# Binding a helix end on lumazine synthase

An aspartate sits near the end of a helix in 6,7-dimethyl-8-ribityllumazine synthase from Chlamydia trachomatis serovar A, offering a negative charge right beside a phenylalanine ring. A 92-residue minibinder is modelled against this site.

Target: MKPLKGCPVAKDVRVAIVGSCFNSPIADRLVAGAQETFFDFGGDPSSLTIVRVPGAFEIPCAIKKLLSTSGQFHAVVACGVLIQGETSHYEHIADSVAAGVSRLSLDFCLPITFSVITAPNMEAAWERAGIKGPNLGASGMKTALEMASLFSLIGKE

Starting binder: MSITIEDNIATVELDSGTDEELSPEMVAAARAAIERLIAEILGTGEPYLIIVRYRISRDGEEKEDSFGLQVLPGSDRAALLAKVERKVARLQ

In silico complex, binder last:
Amino acid sequence: MKPLKGCPVAKDVRVAIVGSCFNSPIADRLVAGAQETFFDFGGDPSSLTIVRVPGAFEIPCAIKKLLSTSGQFHAVVACGVLIQGETSHYEHIADSVAAGVSRLSLDFCLPITFSVITAPNMEAAWERAGIKGPNLGASGMKTALEMASLFSLIGKE
Amino acid sequence: MSITIEDNIATVELDSGTDEELSPEMVAAARAAIERLIAEILGTGEPYLIIVRYRISRDGEEKEDSFGLQVLPGSDRAALLAKVERKVARLQ
């Protein structure tokens, strides 16, 4: 018996990217990376929705509003950038956003990938946006597509 | 290197075996295969997706990754080949 495993194919897949604007040059690169990845794997432009919010803290409520009022989606990619100021405050925001996104994923029973950079400084944040290594937004979209594919396999006869 | 085609998805699989990176010869073969696939696909008039999967060994662990290339009817071959060059460069 072969285990169920998703494939990052975007044909007939509807995805939303919910990206914060804070640290916009880096945040824009995450959203662009996610968008390019959706198209690279065969996505239809009409099946991609992009929502921009002021900061990372606004991501969970924007996702909830979107999923409660718009057409059906197969996955969501959350993109944002948090760079260390006061260590405890920045980490609490990151934890709050991650917890909110995780709960929404369970509540709506769909994949929501977390492409929110949490970095100690600007240079580290840029690296995770694809300057030196993988673009976290692109990685998040690929995972979202794999999970959407996996969900279509689970429970099918 | 193997190539399978199903449901207008062409999958190119590259495996370094135990090496930490793909050989220049395998990367060159992959590029040539992808360029051939693009030419054939454009001739069909149908949309295809090319997925390149590659597996390498690093620090005793296998790493698996992939990239995609959508090929639509009427696409500019030169633009597709330029995109292939950027993606293949990431393999070495």
């Amino acid at each position: 018996m072969k285990p169920l495993k998703g494939c990052p194919v975007a044909k007939d897949v509807r995805v939303a990217i919910v990206g914060s604007c804070f640290n916009s040059p880096i945040a824009d690169r995450l959203v662009a990376g996610a968008q390019e990845t959706f198209f690279d794997f065969g996505g239809d432009p009409s099946s991609l929705t992009i929502v921009r919010v002021p900061g990372a803290f606004e991501i969970p409520c924007a996702i909830k509003k979107l999923l409660s009022t718009s057409g059906q989606f197969h996955a969501v990619v959350a993109c944002g950038v948090l760079i260390q100021g006061e260590t405890s405050h920045y980490e609490h925001i990151a934890d709050s956003v991650a917890a909110g996104v995780s709960r929404l994923s369970l509540d709506f029973c769909l994949p929501i990938t977390f492409s929110v950079i949490t970095a100690p400084n600007m240079e580290a944040a840029w690296e995770r946006a694809g300057i030196k290594g993988p673009n976290l937004g692109a990685s998040g979209m690929k995972t979202a597509l794999e999970m959407a594919s996996l969900f279509s396999l689970i429970g099918k006869e | 290197m193997s190539i399978t085609i199903e449901d207008n998805i062409a999958t190119v699989e590259l495996d370094s075996g135990t090496d930490e990176e793909l050989s220049p010869e395998m990367v060159a073969a992959a590029r040539a295969a992808i360029e051939r696939l693009i030419a054939e696909i454009l001739g069909t008039g149908e949309p295809y997706l090319i997925i390149v999967r590659y597996r390498i060994s690093r620090d005793g662990e296998e790493k698996e990754d992939s990239f995609g290339l959508q090929v639509l009817p009427g696409s500019d071959r030169a633009a597709l080949l330029a995109k292939v060059e950027r993606k293949v460069a990431r393999l070495q």

The target's Asp40 and Phe41 lead into a turn at Gly42 and Gly43. Nearby lie a loop running from Lys5 through Val9 and a helical stretch bearing Lys142 and Glu146.

All structures and changes in binding described here are predicted, not measured. Each design is built from and compared with the reference, the best binder so far.

## Strand 4 at the helix end

Q70N shortens a binder residue on strand 4. Gln70 makes a backbone-to-backbone hydrogen bond with the target's Asp40, and it both packs against Gly42 and bonds to its backbone. Predicted binding is stronger, and this design becomes the reference. Asn70 keeps the Asp40 bond, lies against Asp40 and Gly42, and now hydrogen-bonds to the backbone of Phe39. The shorter amide probably suits the exposed backbone where the helix ends.

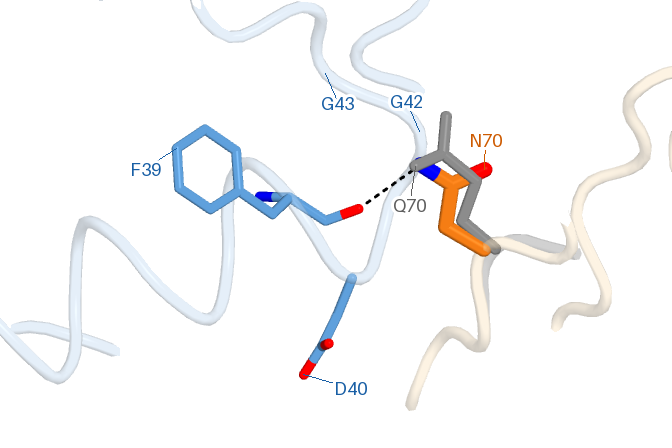
Q70N beside target Phe39, Asp40, Gly42 and Gly43, with the old side chain gray, the new one orange and target residues blue. Only one of the repeated predictions is pictured each time, with dashes for its possible hydrogen bonds; the text goes by what most predictions agree on, which may be fewer bonds.

N70R puts a long, charged side chain in place of the asparagine bonded to Phe39 and Asp40. Predicted binding weakens, so Asn70 stays. Arginine rests on Phe39 and Gly42 and reaches the Gly43 backbone, but both earlier hydrogen bonds are gone, suggesting that it overshoots the helix end.

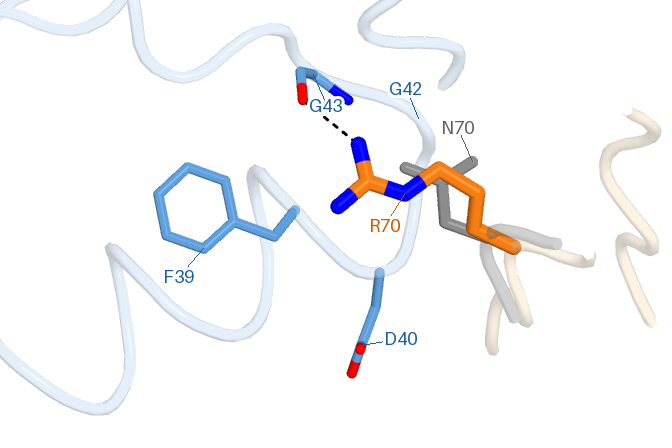
N70R with target Phe39, Asp40, Gly42 and Gly43.

## Around Phe41 and Asp40

I51A trims a strand 3 residue that packs on the target's Phe41, while N70Q restores glutamine at the helix end. The result is far weaker predicted binding, with no reliable placement of the binder. Since this design differs from the starting binder only by Ala51, lost hydrophobic bulk against Phe41 is the likely main cause.

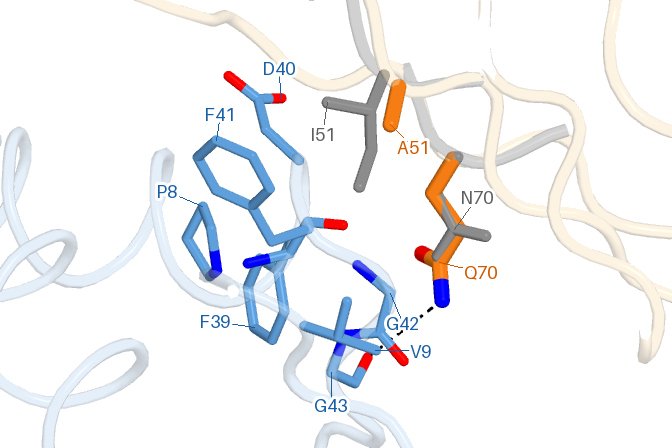
N70Q and I51A near target Pro8, Val9 and Phe39 through Gly43.

E64Q and K83Y each remove a charge: strand 4's Glu64 forms a salt bridge with the target's Lys5, and helix 2's Lys83 forms one with Asp40. Predicted binding falls sharply, and the complex has no dependable arrangement. Losing these attractions is a plausible cause, though their shares cannot be separated.

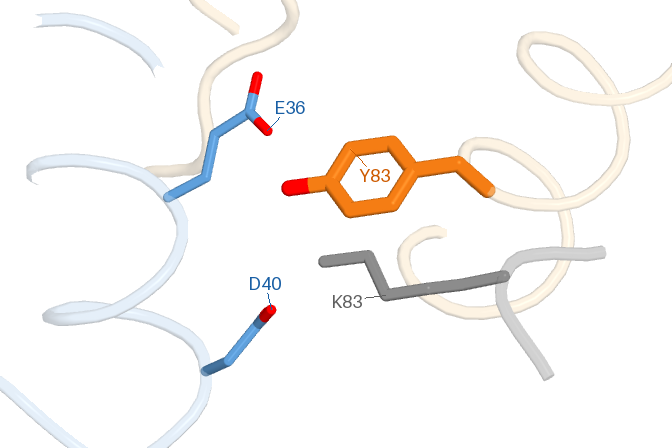
K83Y with target Glu36 and Asp40.

Next come L49K, at a strand 3 leucine touching the target's Val9 and Phe41, and K87Q, at a helix 2 lysine paired with Asp40. Binding is predicted to be much weaker, and the binder's position becomes uncertain. A charge on a hydrophobic patch could be costly, as could the missing salt bridge.

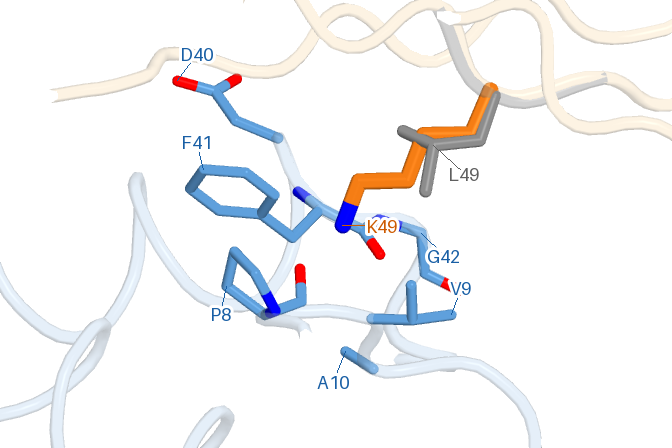
L49K, overlaid on the reference's pose, near target Pro8, Val9, Asp40 and Phe41.

G68Q adds a side chain where strand 4 only grazes Asp40 and Phe41, and K83M replaces the lysine paired with Asp40 by an uncharged residue. Predicted binding is far weaker, with no trustworthy docked structure. Glutamine may crowd the target helix, and methionine cannot form a salt bridge; either could matter.

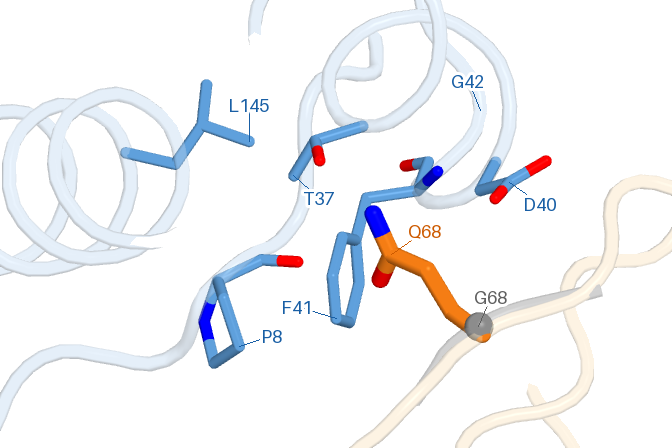
G68Q, overlaid on the reference's pose, near target Asp40, Phe41 and Gly42.

## The face toward Lys5 and Lys142

E64M replaces the binder's partner for Lys5, and F67R replaces a ring that just brushes Phe41. This pair greatly weakens predicted binding. Met64 finds no lasting contact, Arg67 sits near the target's positive Lys142, and the binder's Lys83 loses its bridge to Asp40. Repulsion and lost charge pairing probably combine.

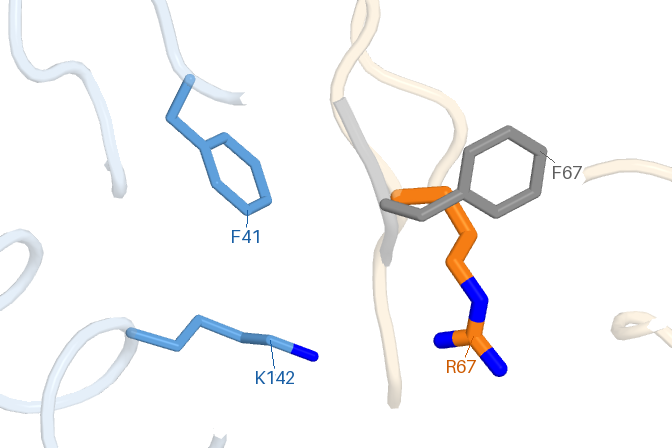
F67R with target Phe41 and Lys142.

R53Q neutralizes a strand 3 arginine lying near the like-charged Lys5, while G68A adds a methyl group to the glycine skimming Asp40 and Phe41. Predicted binding is essentially unchanged, and neither substitution is kept. Gln53 makes no steady contact and Ala68 packs on Phe41, but the binder's Leu69 loses its backbone bond to Asp40. Gains and losses may cancel.

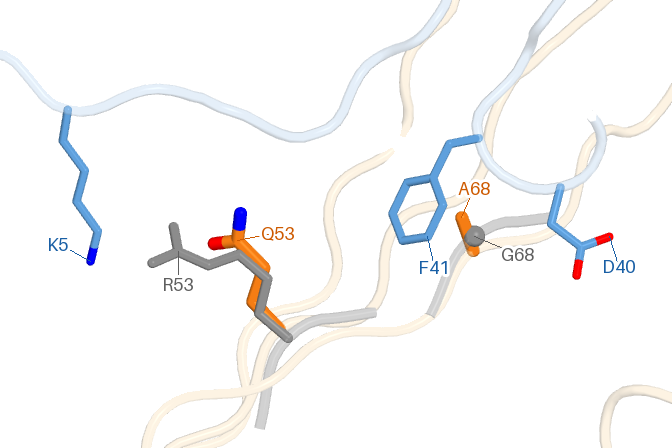
G68A and R53Q with target Lys5, Asp40 and Phe41.

## The rim of the Asp40 patch

F67Y adds a hydroxyl to the ring at the edge of Phe41, and K83Q puts a neutral amide in place of the lysine bridging to Asp40. The design has weaker predicted binding. Tyr67 remains as marginal as phenylalanine, while Gln83 hardly reaches Asp40. The lost bridge is the likelier explanation, although Lys83 is never changed alone.

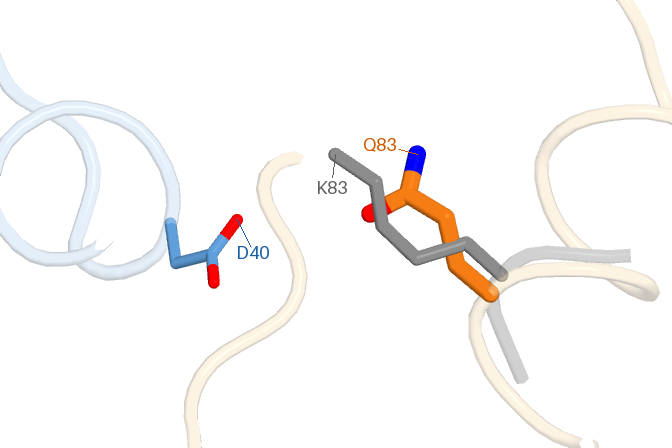
K83Q with target Asp40.

I9V shortens a strand 2 residue that packs on the target's Val9, and N70Y puts a ring in place of the amide bonded to Phe39. Predicted binding is weaker here too. The binder's new valine loses steady contact with the target. Tyr70 keeps the Asp40 backbone bond and the Gly42 packing but lacks the Phe39 bond, so either substitution may contribute.

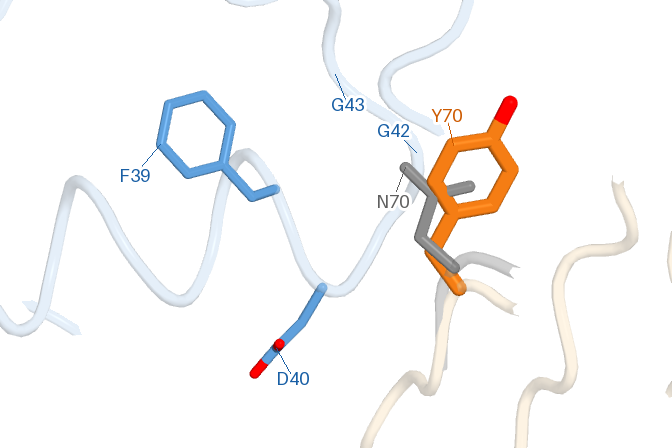
N70Y with target Phe39, Asp40, Gly42 and Gly43.

K87R exchanges one positive side chain for another at a salt bridge to Asp40. Predicted binding holds level, and the reference keeps its lysine. Arg87 forms the same bridge, suggesting that charge matters more here than exact shape.

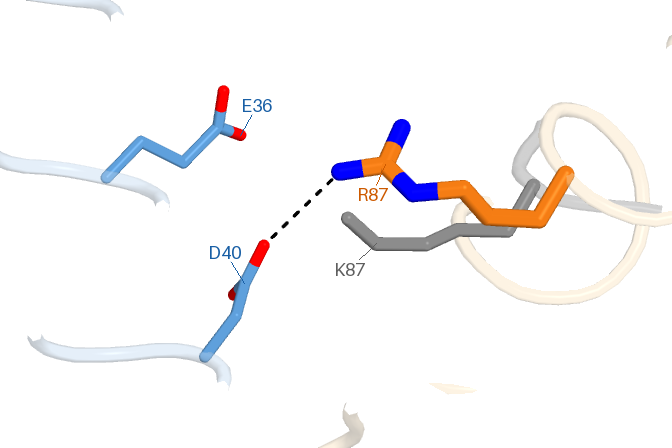
K87R with target Glu36 and Asp40.

## The middle of strand 4 and its neighbors

F67W and G68R enlarge adjacent binder residues, both lightly touching Phe41, with Gly68 also grazing Asp40. Much weaker binding is predicted, and no convincing complex emerges. Crowding is a reasonable guess: position 68 accepts alanine, whereas both designs with a long side chain there fare badly, each with another substitution present.

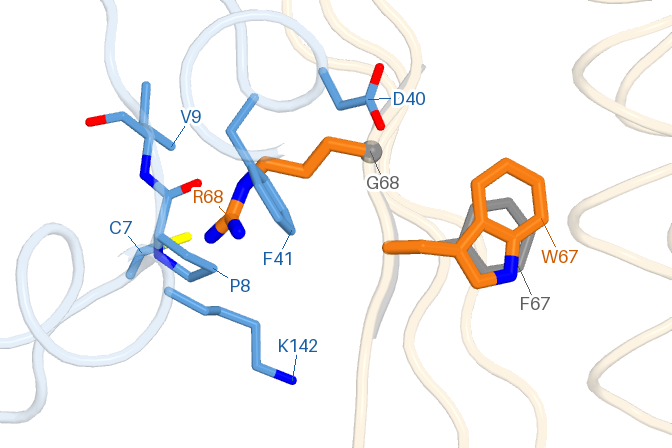
G68R and F67W, overlaid on the reference's pose, near target Pro8, Asp40, Phe41 and Lys142.

T11H changes a strand 2 residue with no steady target contact, and S66Y enlarges a strand 4 serine that only skims Pro8, Phe41 and Lys142. Predicted binding strengthens, and both substitutions enter the reference. His11 makes no steady contact either. Tyr66 packs against the target's Cys7, Pro8, Phe41 and Glu146, and a backbone hydrogen bond links it to Lys142. The ring appears to fit between loop and helices, but the gain belongs to the pair.

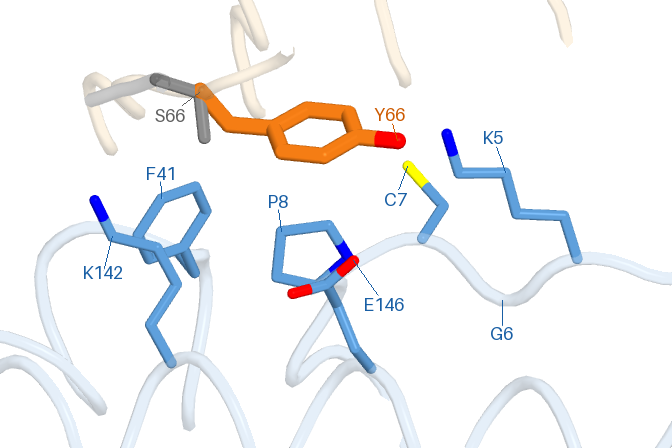
S66Y among target Cys7, Pro8, Phe41, Lys142 and Glu146.

Y66S removes that ring from Cys7, Pro8, Phe41 and Glu146, together with E21N in a binder loop that has no steady target contact. Predicted binding is about the same, so the reference stands. Ser66 retains the backbone bond to Lys142, and Asn21 gains no contact. The ring's packing therefore seems dispensable, and it cannot simply be credited with the previous gain.

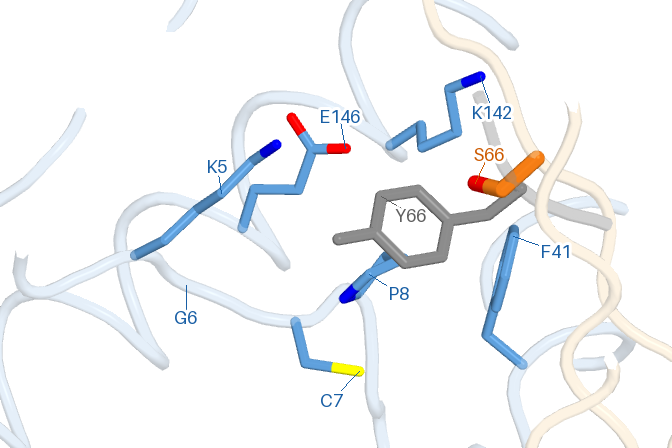
Y66S among target Cys7, Pro8, Phe41, Lys142 and Glu146.

I51V takes a methyl group from the isoleucine, which in this reference touches Pro8 and Phe41. There is no clear change in predicted binding, and Ile51 stays. Valine still covers Phe41, though it lets go of Pro8, and the binder's Asn70 no longer packs on Asp40. A branched hydrophobic side chain apparently suffices where alanine does not.

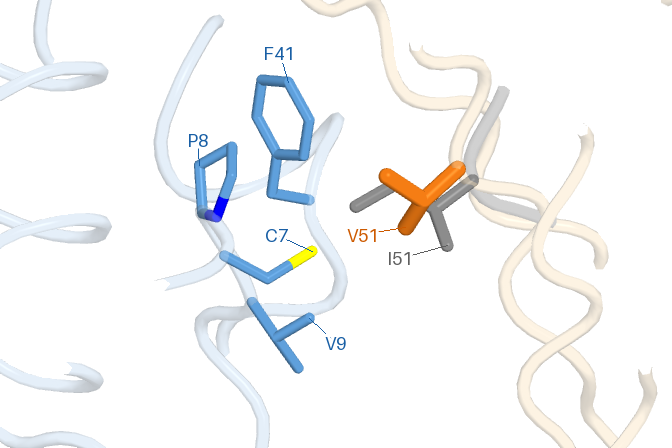
I51V with target Cys7, Pro8, Val9 and Phe41.

S2R changes a strand 1 residue with no steady target contact, and L69I alters the strand 4 residue whose backbone bonds to Asp40. Predicted binding is stronger, and both are kept. Arg2 makes no regular contact, while Ile69 loses the bond and only brushes Asp40. The contacts do not explain this gain.

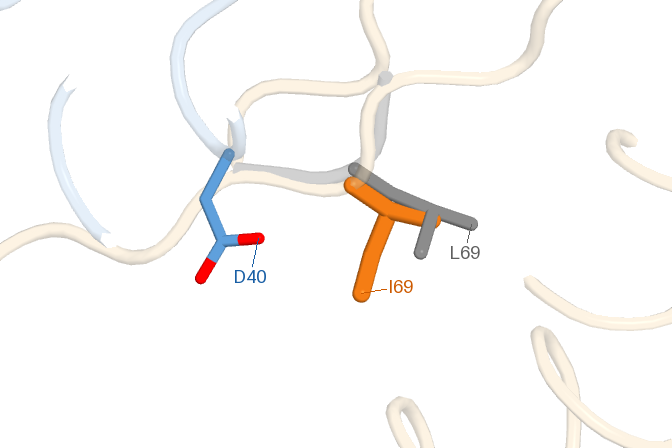
L69I with target Asp40.

## What the target asks of a binder

This last design is the best overall, with far stronger predicted binding than the start and a confidently modelled interface. It carries S2R, T11H, S66Y, L69I and Q70N.

Final binder: MRITIEDNIAHVELDSGTDEELSPEMVAAARAAIERLIAEILGTGEPYLIIVRYRISRDGEEKEDYFGINVLPGSDRAALLAKVERKVARLQ

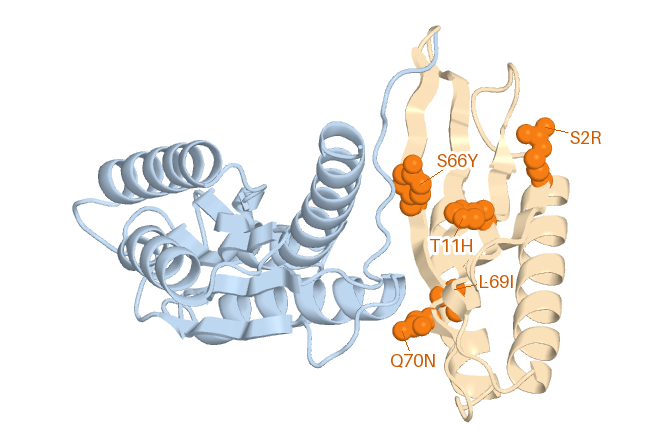
The final complex, with the target pale blue, the binder pale orange and side chains that differ from the start as orange spheres.

The predictions favor a short amide at binder position 70, bonding to the target's backbone at Phe39 and Asp40. Asparagine does better than glutamine or arginine, and it is the only gain traced to a single substitution.

They also favor positive side chains at binder positions 83 and 87 facing Asp40, with lysine or arginine serving at 87. The acidic Glu64 and Asp65 pair with the target's Lys5 and Lys142. Support for these charges is indirect, since they are only removed alongside other substitutions and Asp65 is never varied.

The binder's Ile9, Leu49 and Ile51 cover the hydrophobic patch formed by the target's Cys7, Val9 and Phe41. In the final model Ile51 lies on Cys7 and Val9, while Leu49 and Tyr66 meet Phe41. Position 51 accepts valine, and position 66 accepts tyrosine or serine.

The predictions argue against alanine at 51 and, less directly, against a charge at 49, a positive residue at 67 near Lys142, long side chains at 68 and loss of the salt bridges to Asp40.